Client: The target is an Ig-like domain of human alpha-protein kinase 3, and the binder is a nanobody.

Target sequence: PQVIRKIRVEQFPDASGSLKLWCQFFNILSDSVLTWAKDQRPVGEVGRSAGDEGPAALAIVQASPVDCGVYRCTIHNEHGSASTDFCLS

Starting nanobody: QVQLQESGGGLVQAGGSLRLSCAASGTDTRNAAWGWYRQAPGKEREFVAAIWSRGTADYADSVKGRFTISRDNAKNTVYLQMNSLKPEDTAVYYCAVFIPRRGSLTADEYWGQGTQVTVSS

Computed backbone of the complex, before any changes:
Amino acid sequence: PQVIRKIRVEQFPDASGSLKLWCQFFNILSDSVLTWAKDQRPVGEVGRSAGDEGPAALAIVQASPVDCGVYRCTIHNEHGSASTDFCLS
Amino acid sequence: QVQLQESGGGLVQAGGSLRLSCAASGTDTRNAAWGWYRQAPGKEREFVAAIWSRGTADYADSVKGRFTISRDNAKNTVYLQMNSLKPEDTAVYYCAVFIPRRGSLTADEYWGQGTQVTVSS
């Protein structure tokens, strides 16, 4: 798999103060697992079917300064892995 | 109250192997992630390995191919198999468990007290 879009951040449209970190992977040839880490500490995990190249997203509910850090999203499958990092400040 | 108990540290010659264990009590760890971290004298604590609830693992580049993280959900335990040990692996090794909070990215973090690993030449 390959990173087609690096992590970027958006505000949710509901004006809740929540943030959405999202990225996108390409060439997903088999069932995969997406993992998220903050400052090298696991924070999330989701399965992804082969061929599902839609956005991968992580929500930060009511974001505050404690949510700052380096976020990494990685996709893993039998063909390899790819990752992207983002420093949220 | 959540408690982590580390074991398996000690003194070993370079090229040797050790297996660290870390058992959690006082919480359900089936949906948790685990991590191993280490701190050598005079250095900052560094990431060694992590394992997510579905069993996906990740490693620091310096230990890839030599260390293996694994988990036993029935025993609420994480392991670190350390092979081909080098003097630069000498450190206090800490386990951590990360228990997700519902509806949030934050996790409750619990840390062990550390176990010393010393690799002599």

Where is the site?

Consultant: It centers on the target's strands and connecting loop from T35 to E45, with L58 to I60 and H76 alongside. Numbering is sequential along each chain, not an antibody scheme. Structures and outcomes here are computed, not measured, with each mutation's effect inferred from a model's assessment of the interface. Every trial is compared with the parent sequence, the best design so far, and mutations are always in the binder.

Client: What does T to S at position 56, in CDR2, do?

Consultant: Predicted binding is about the same, so the parent sequence stays. Threonine touches the target's T35 and H76. Serine, a methyl group smaller, keeps only H76, at no evident cost.

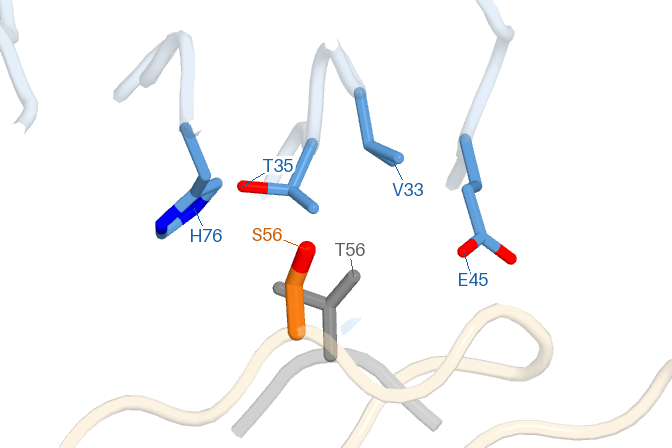
T to S at position 56 near target T35 and H76, with the old side chain gray, the new one orange and target residues blue. Here and below, any dashes link polar atoms that lie close in one sampled model; a bond that most other predictions lack is treated as absent in the text.

Client: What about S to T at position 53, in CDR2, with L to F at position 105, in CDR3?

Consultant: The calculation has no real preference, and neither is kept. Position 53 loses its side-chain hydrogen bond to target E45 but retains the backbone one. Phenylalanine still meets target L58 and A59, though it misses I60.

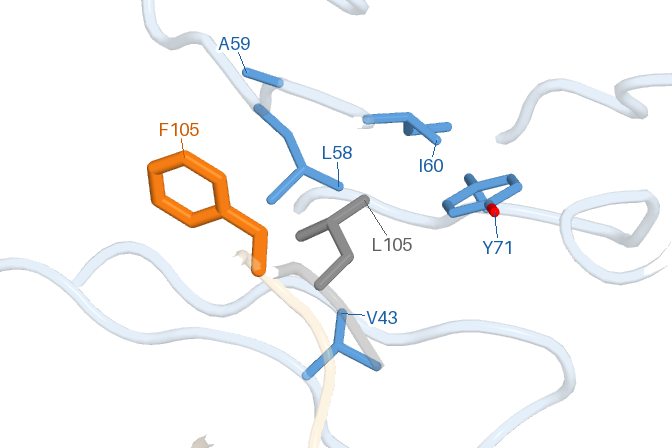
L to F at position 105, with target L58, A59 and I60.

Client: And N to H at position 31, in CDR1, with D to Y at position 108, in CDR3?

Consultant: They perform like the parent sequence in silico and are not adopted. Neither position holds a steady contact with the target before or after, which probably explains the indifference.

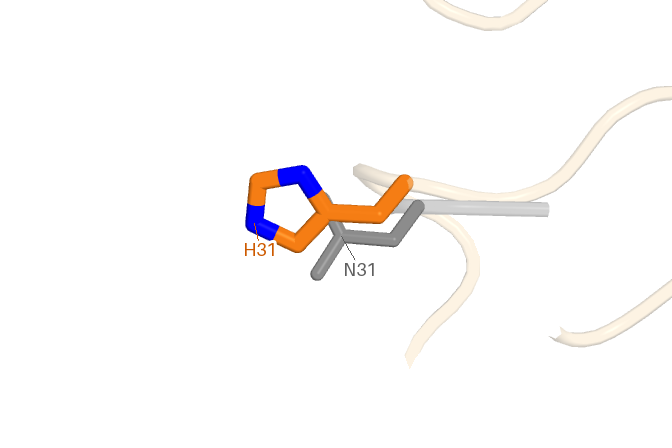
N to H at position 31, with no target residue close enough to draw.

Client: Take S to K at position 53, F to P at position 98 and L to V at position 105.

Consultant: That is expected to be a much weaker binder and is dropped. The model cannot place it reliably. In the parent sequence, S53 bonds to target E45, CDR3's F98 lies against target R41 and P42, and L105 meets target L58 to I60. With all these changed together, blame cannot be assigned.

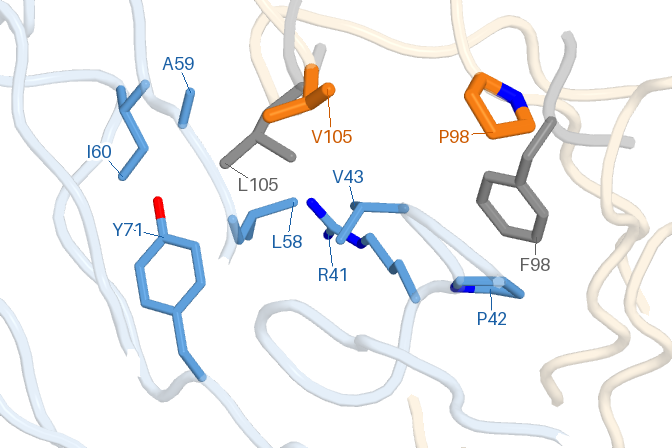
L to V at position 105 and F to P at position 98, with target R41, P42, L58 and I60.

Client: How about T to H at position 56 with E to Y at position 109, in CDR3?

Consultant: The pair is strongly disfavored by the calculation and discarded. No dependable binding mode emerges. Tyrosine cannot reproduce E109's salt bridge to target R41, and histidine may fit poorly beside target T35 and H76. Either could be responsible.

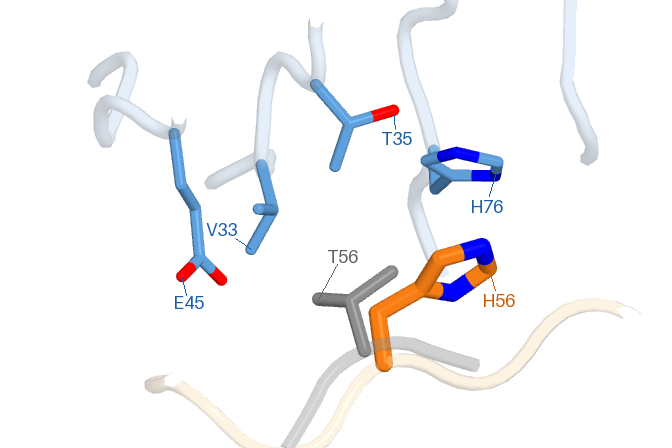
T to H at position 56, with target V33, T35 and H76.

Client: What comes of W to D at position 52, in CDR2, with L to V at position 105?

Consultant: They are predicted to weaken binding greatly and are left behind. The docking becomes uncertain. W52 covers target T35, P42 and E45 and hydrogen-bonds to the G44 backbone. Aspartate would replace that broad ring with a negative charge near E45, though the shorter valine may also contribute.

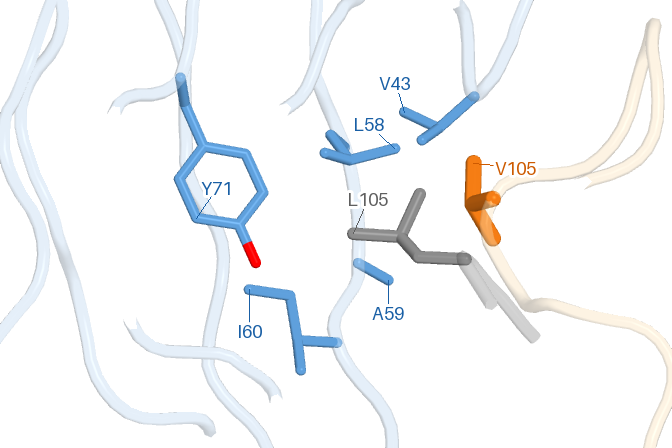
L to V at position 105, with target V43, L58 and I60.

Client: And T to S at position 56 with F to L at position 98?

Consultant: This variant underperforms severely in silico and is dropped. It has no trustworthy pose to inspect. Since the serine alone is tolerated, suspicion falls on leucine, which lacks phenylalanine's flat face for target R41 and P42.

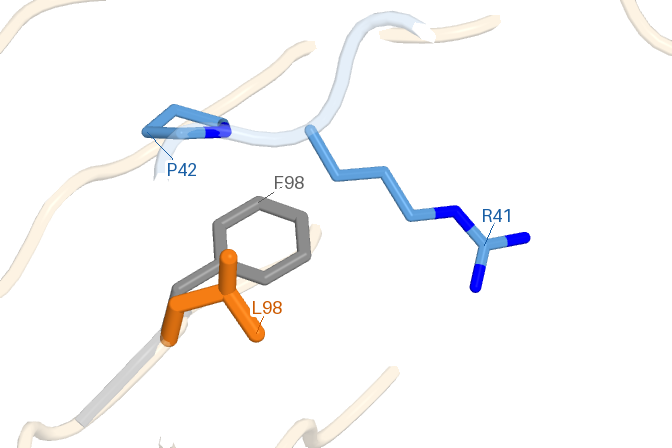
F to L at position 98, laid onto the earlier design's pose, with target R41 and P42.

Client: What does F to T at position 98 do alone?

Consultant: It is predicted to weaken binding, so F98 stays. Threonine hydrogen-bonds to the backbone of target P42 but gives up the ring's packing against R41 and P42. Other contacts shift, with binder L105 losing target I60. A polar bond apparently cannot replace the aromatic surface.

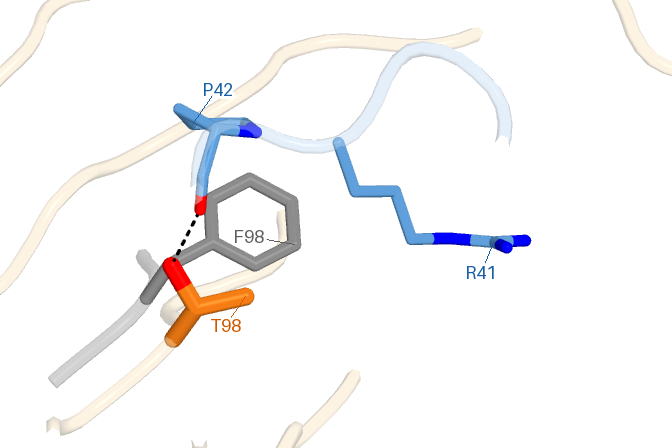
F to T at position 98, with target R41 and P42.

Client: What about T to I at position 56?

Consultant: It outperforms in silico and becomes the parent sequence. Isoleucine keeps target T35 and H76 and also reaches V33, so a larger nonpolar branch seems to suit this patch. Elsewhere, binder R54 gains a salt bridge to target E45, binder Y37 meets target R41, and binder L105 reaches target L21.

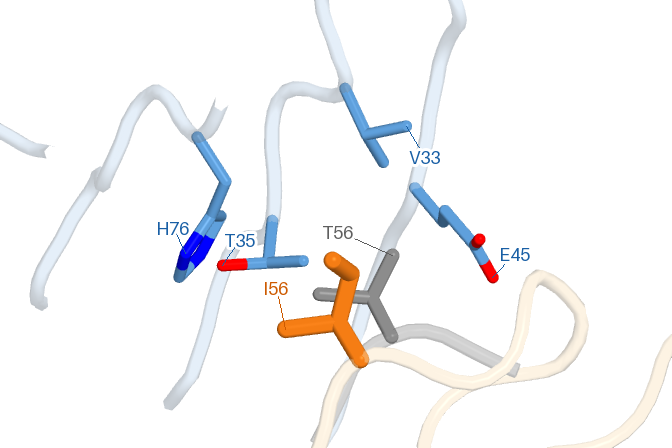
T to I at position 56, with target V33, T35 and H76.

Client: And W to F at position 34, in CDR1, with S to E at position 53?

Consultant: Expected binding is essentially unchanged, and neither carries forward. W34 only grazes target P42, so little is lost there. Glutamate brings a like charge near target E45, yet the backbone hydrogen bond survives, suggesting that the side chain at 53 matters little.

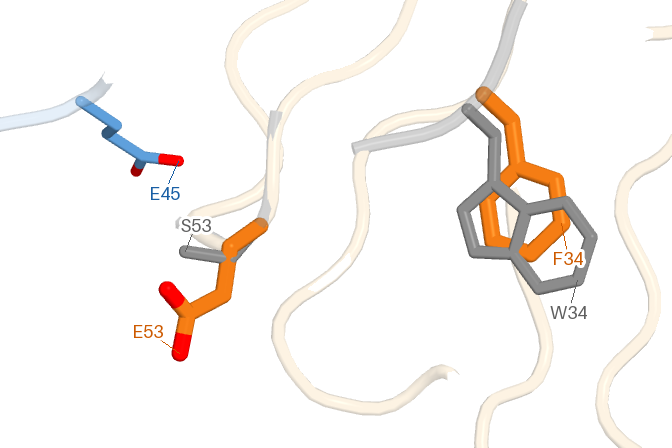
S to E at position 53 and W to F at position 34, with target E45.

Client: How does A to L at position 33, in CDR1, fare with L to V at position 105?

Consultant: The calculation disfavors the pair, and it is set aside. L33 extends alanine's contact with target P42 to V43 and G44. However, the parent's L105 nestles among target L21, W36, V43, L58, I60 and Y71, while valine reaches only L58 to I60, keeping the backbone bond to A59. That shallower fit may be the cost, along with binder R54's lost salt bridge.

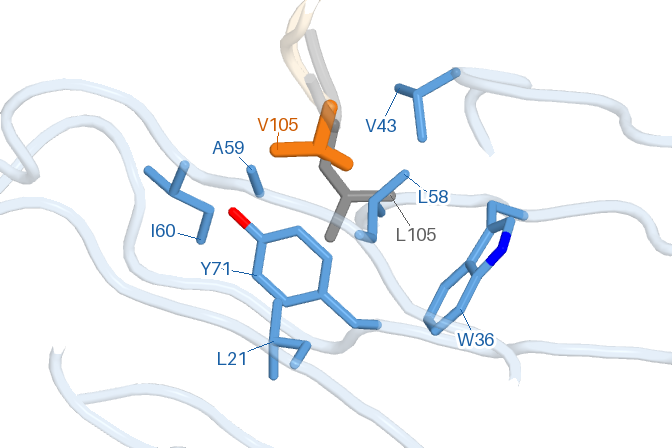
L to V at position 105, with target L21, W36, V43, L58, I60 and Y71.

Client: Consider W to Y at position 52, F to L at position 98 and G to Y at position 103, in CDR3.

Consultant: Together they are expected to make a weaker binder and are not kept. Y52 preserves the packing but loses the hydrogen bond to target G44. L98 still touches target R41 and P42, and Y103 only brushes the target. Earlier trials make the missing ring at 98 a suspect, without isolating it.

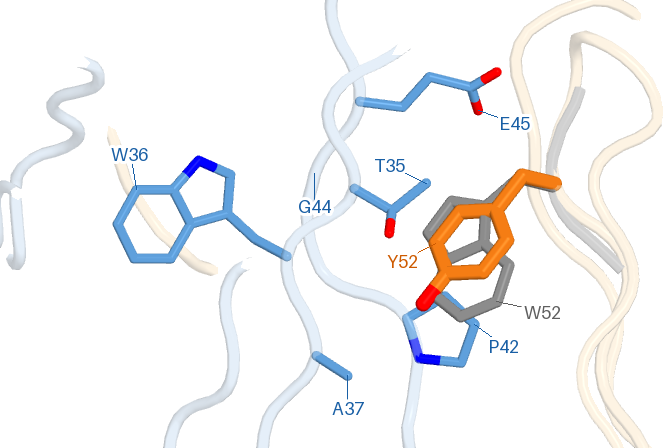
W to Y at position 52, with target T35, P42, G44 and E45.

Client: What of F to P at position 98 with L to V at position 105?

Consultant: They underperform by a wide margin in silico and are discarded. The model finds no convincing arrangement. Proline removes the ring against target R41 and P42 and constrains the backbone, while valine shortens the reach into the hydrophobic pocket, plausibly undermining both CDR3 anchors.

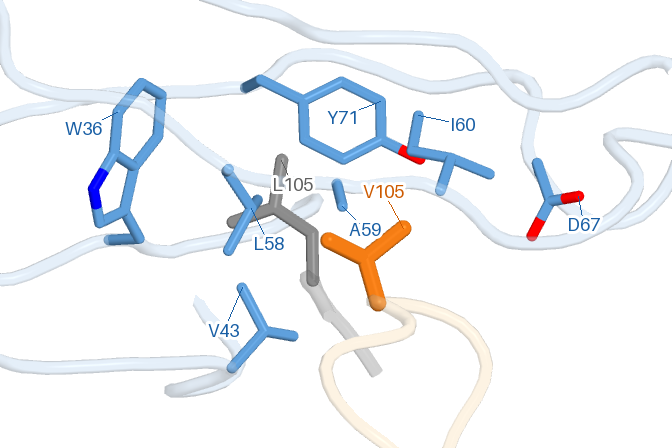
L to V at position 105, with target W36, V43, L58, I60 and Y71.

Client: And W to Y at position 52 by itself?

Consultant: The calculation is indifferent, so the parent sequence stands. Tyrosine covers target T35, P42 and E45 as tryptophan does, without the bond to G44. That bond looks dispensable, and the earlier decline with this tyrosine more likely comes from position 98 or 103.

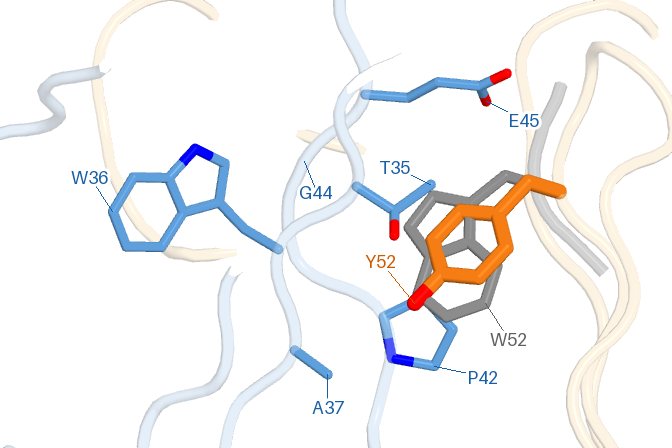
W to Y at position 52, with target T35, P42, G44 and E45.

Client: What about W to S at position 52, F to I at position 98 and L to Y at position 105?

Consultant: Binding is predicted to weaken sharply, and all are dropped. The complex has no reliable geometry. Both rings flanking target P42 are gone, and a bulky tyrosine with a polar tip replaces the pocket leucine. Their separate effects are unknown.

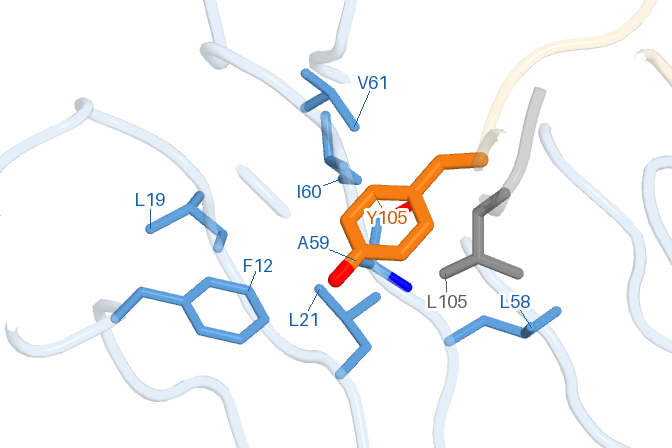
L to Y at position 105, laid onto the earlier design's pose, with target L21, L58 and I60.

Client: And A to L at position 33 with S to T at position 104, in CDR3?

Consultant: The calculation favors this pair, and both enter the parent sequence. L33 spreads across target P42, V43 and G44, and binder A107 now meets V43. Threonine, like serine, only skims the target. Leucine's added coverage is the likelier cause, though it is not isolated, and this points toward V105 as the trouble in its earlier pairing.

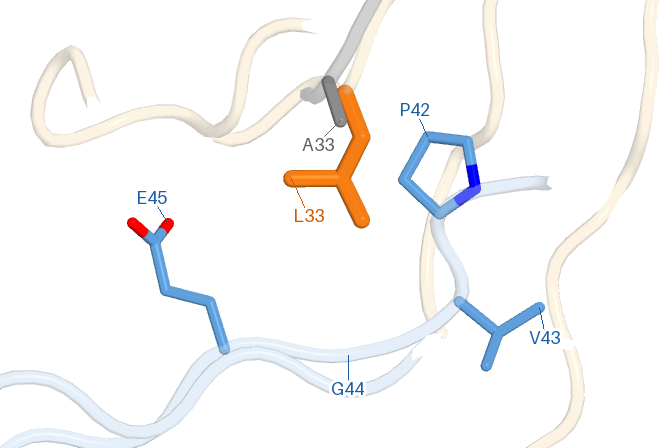
A to L at position 33, with target P42, V43 and G44.

Client: How about D to I at position 28, W to Y at position 52 and T to Q at position 106?

Consultant: They are predicted to strengthen binding, and all join the parent sequence. In CDR3, T106 merely grazes target V43, whereas the longer glutamine rests against I60 and hydrogen-bonds to D67 and the V61 backbone. Binder P100 also gains target V43. Position 28, in CDR1, makes no steady contact, and Y52 keeps its packing while losing backbone bonds to target W36 and G44. Glutamine is the plausible contributor, but no trial separates it.

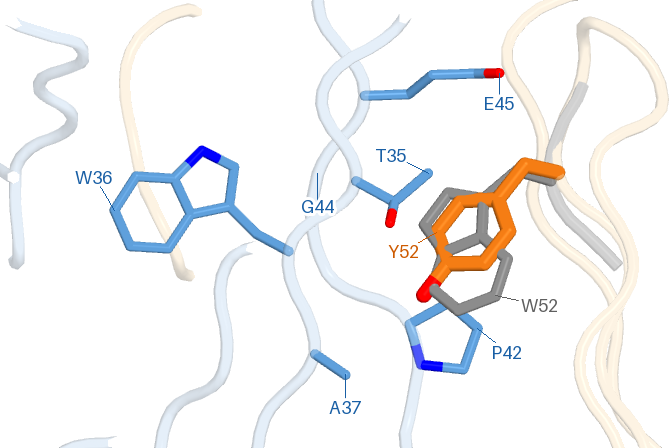
W to Y at position 52, with target T35, W36, P42, G44 and E45.

Client: What does S to A at position 53 do?

Consultant: It neither outperforms nor underperforms in silico, so serine remains. Alanine loses the hydroxyl's bond to target E45 but keeps the backbone bond, which again seems sufficient.

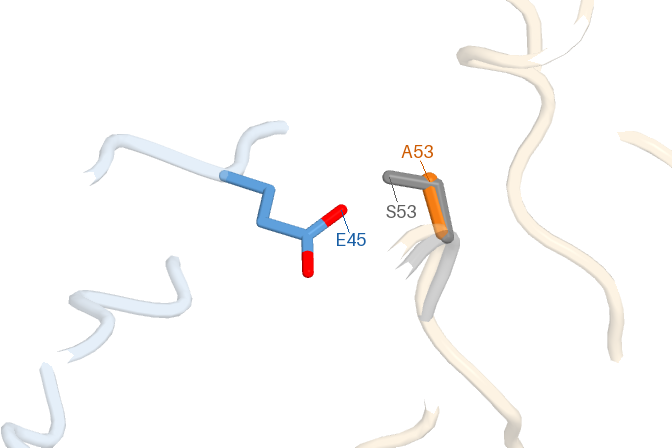
S to A at position 53, with target E45.

Client: And W to M at position 34, S to A at position 53 and G to R at position 103?

Consultant: Predicted binding holds about level, and none is retained. Methionine gives up only a marginal touch on target P42. Positions 53 and 103 keep their backbone bonds to target E45 and A59, respectively, which need no particular side chain.

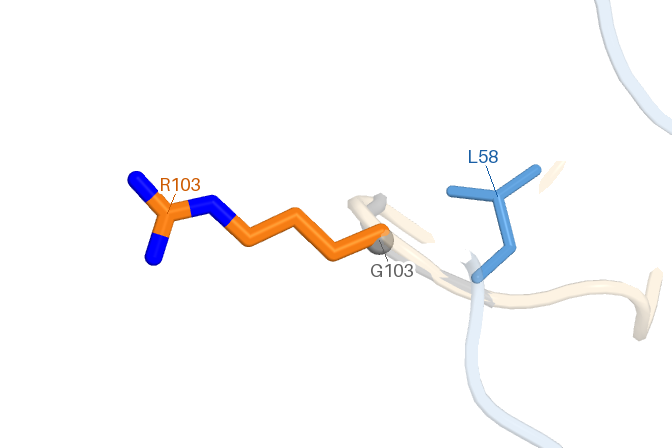
G to R at position 103, with target L58.

Client: Which design is best overall?

Consultant: The one carrying I28, L33, Y52, I56, T104 and Q106. It is expected to be a much stronger binder than the start, and its interface is predicted with confidence.

Final sequence: QVQLQESGGGLVQAGGSLRLSCAASGTITRNALWGWYRQAPGKEREFVAAIYSRGIADYADSVKGRFTISRDNAKNTVYLQMNSLKPEDTAVYYCAVFIPRRGTLQADEYWGQGTQVTVSS

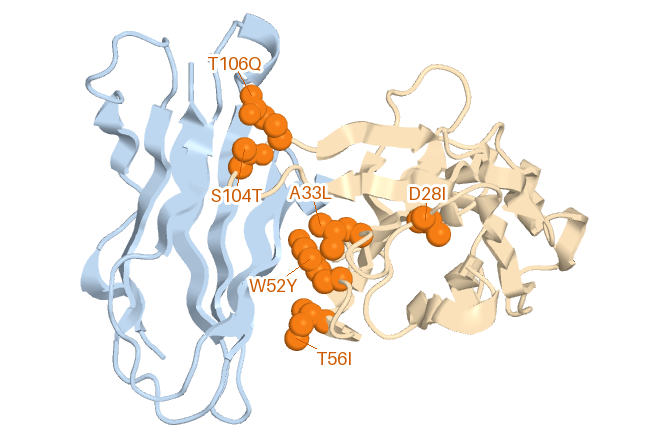
The whole final complex, with the target pale blue, the binder pale orange and side chains that differ from the start as orange spheres.

Client: What does this target want from a binder?

Consultant: The predictions favor aromatic rings around target P42: phenylalanine at binder position 98, and tryptophan or tyrosine at 52. They favor leucine at 105 for the pocket lined by target L21, W36, L58, I60 and Y71, and isoleucine at 56 against target V33, T35 and H76. Leucine at 33 and glutamine at 106 also look useful, though each is supported only in combination.

Binder E109's salt bridge to target R41 seems worth preserving, as do the backbone bonds to target E45 and A59, while position 53 tolerates varied side chains. The calculations argue against removing the ring at 98 and, on evidence from combined mutations, against small polar residues at 52 or valine at 105.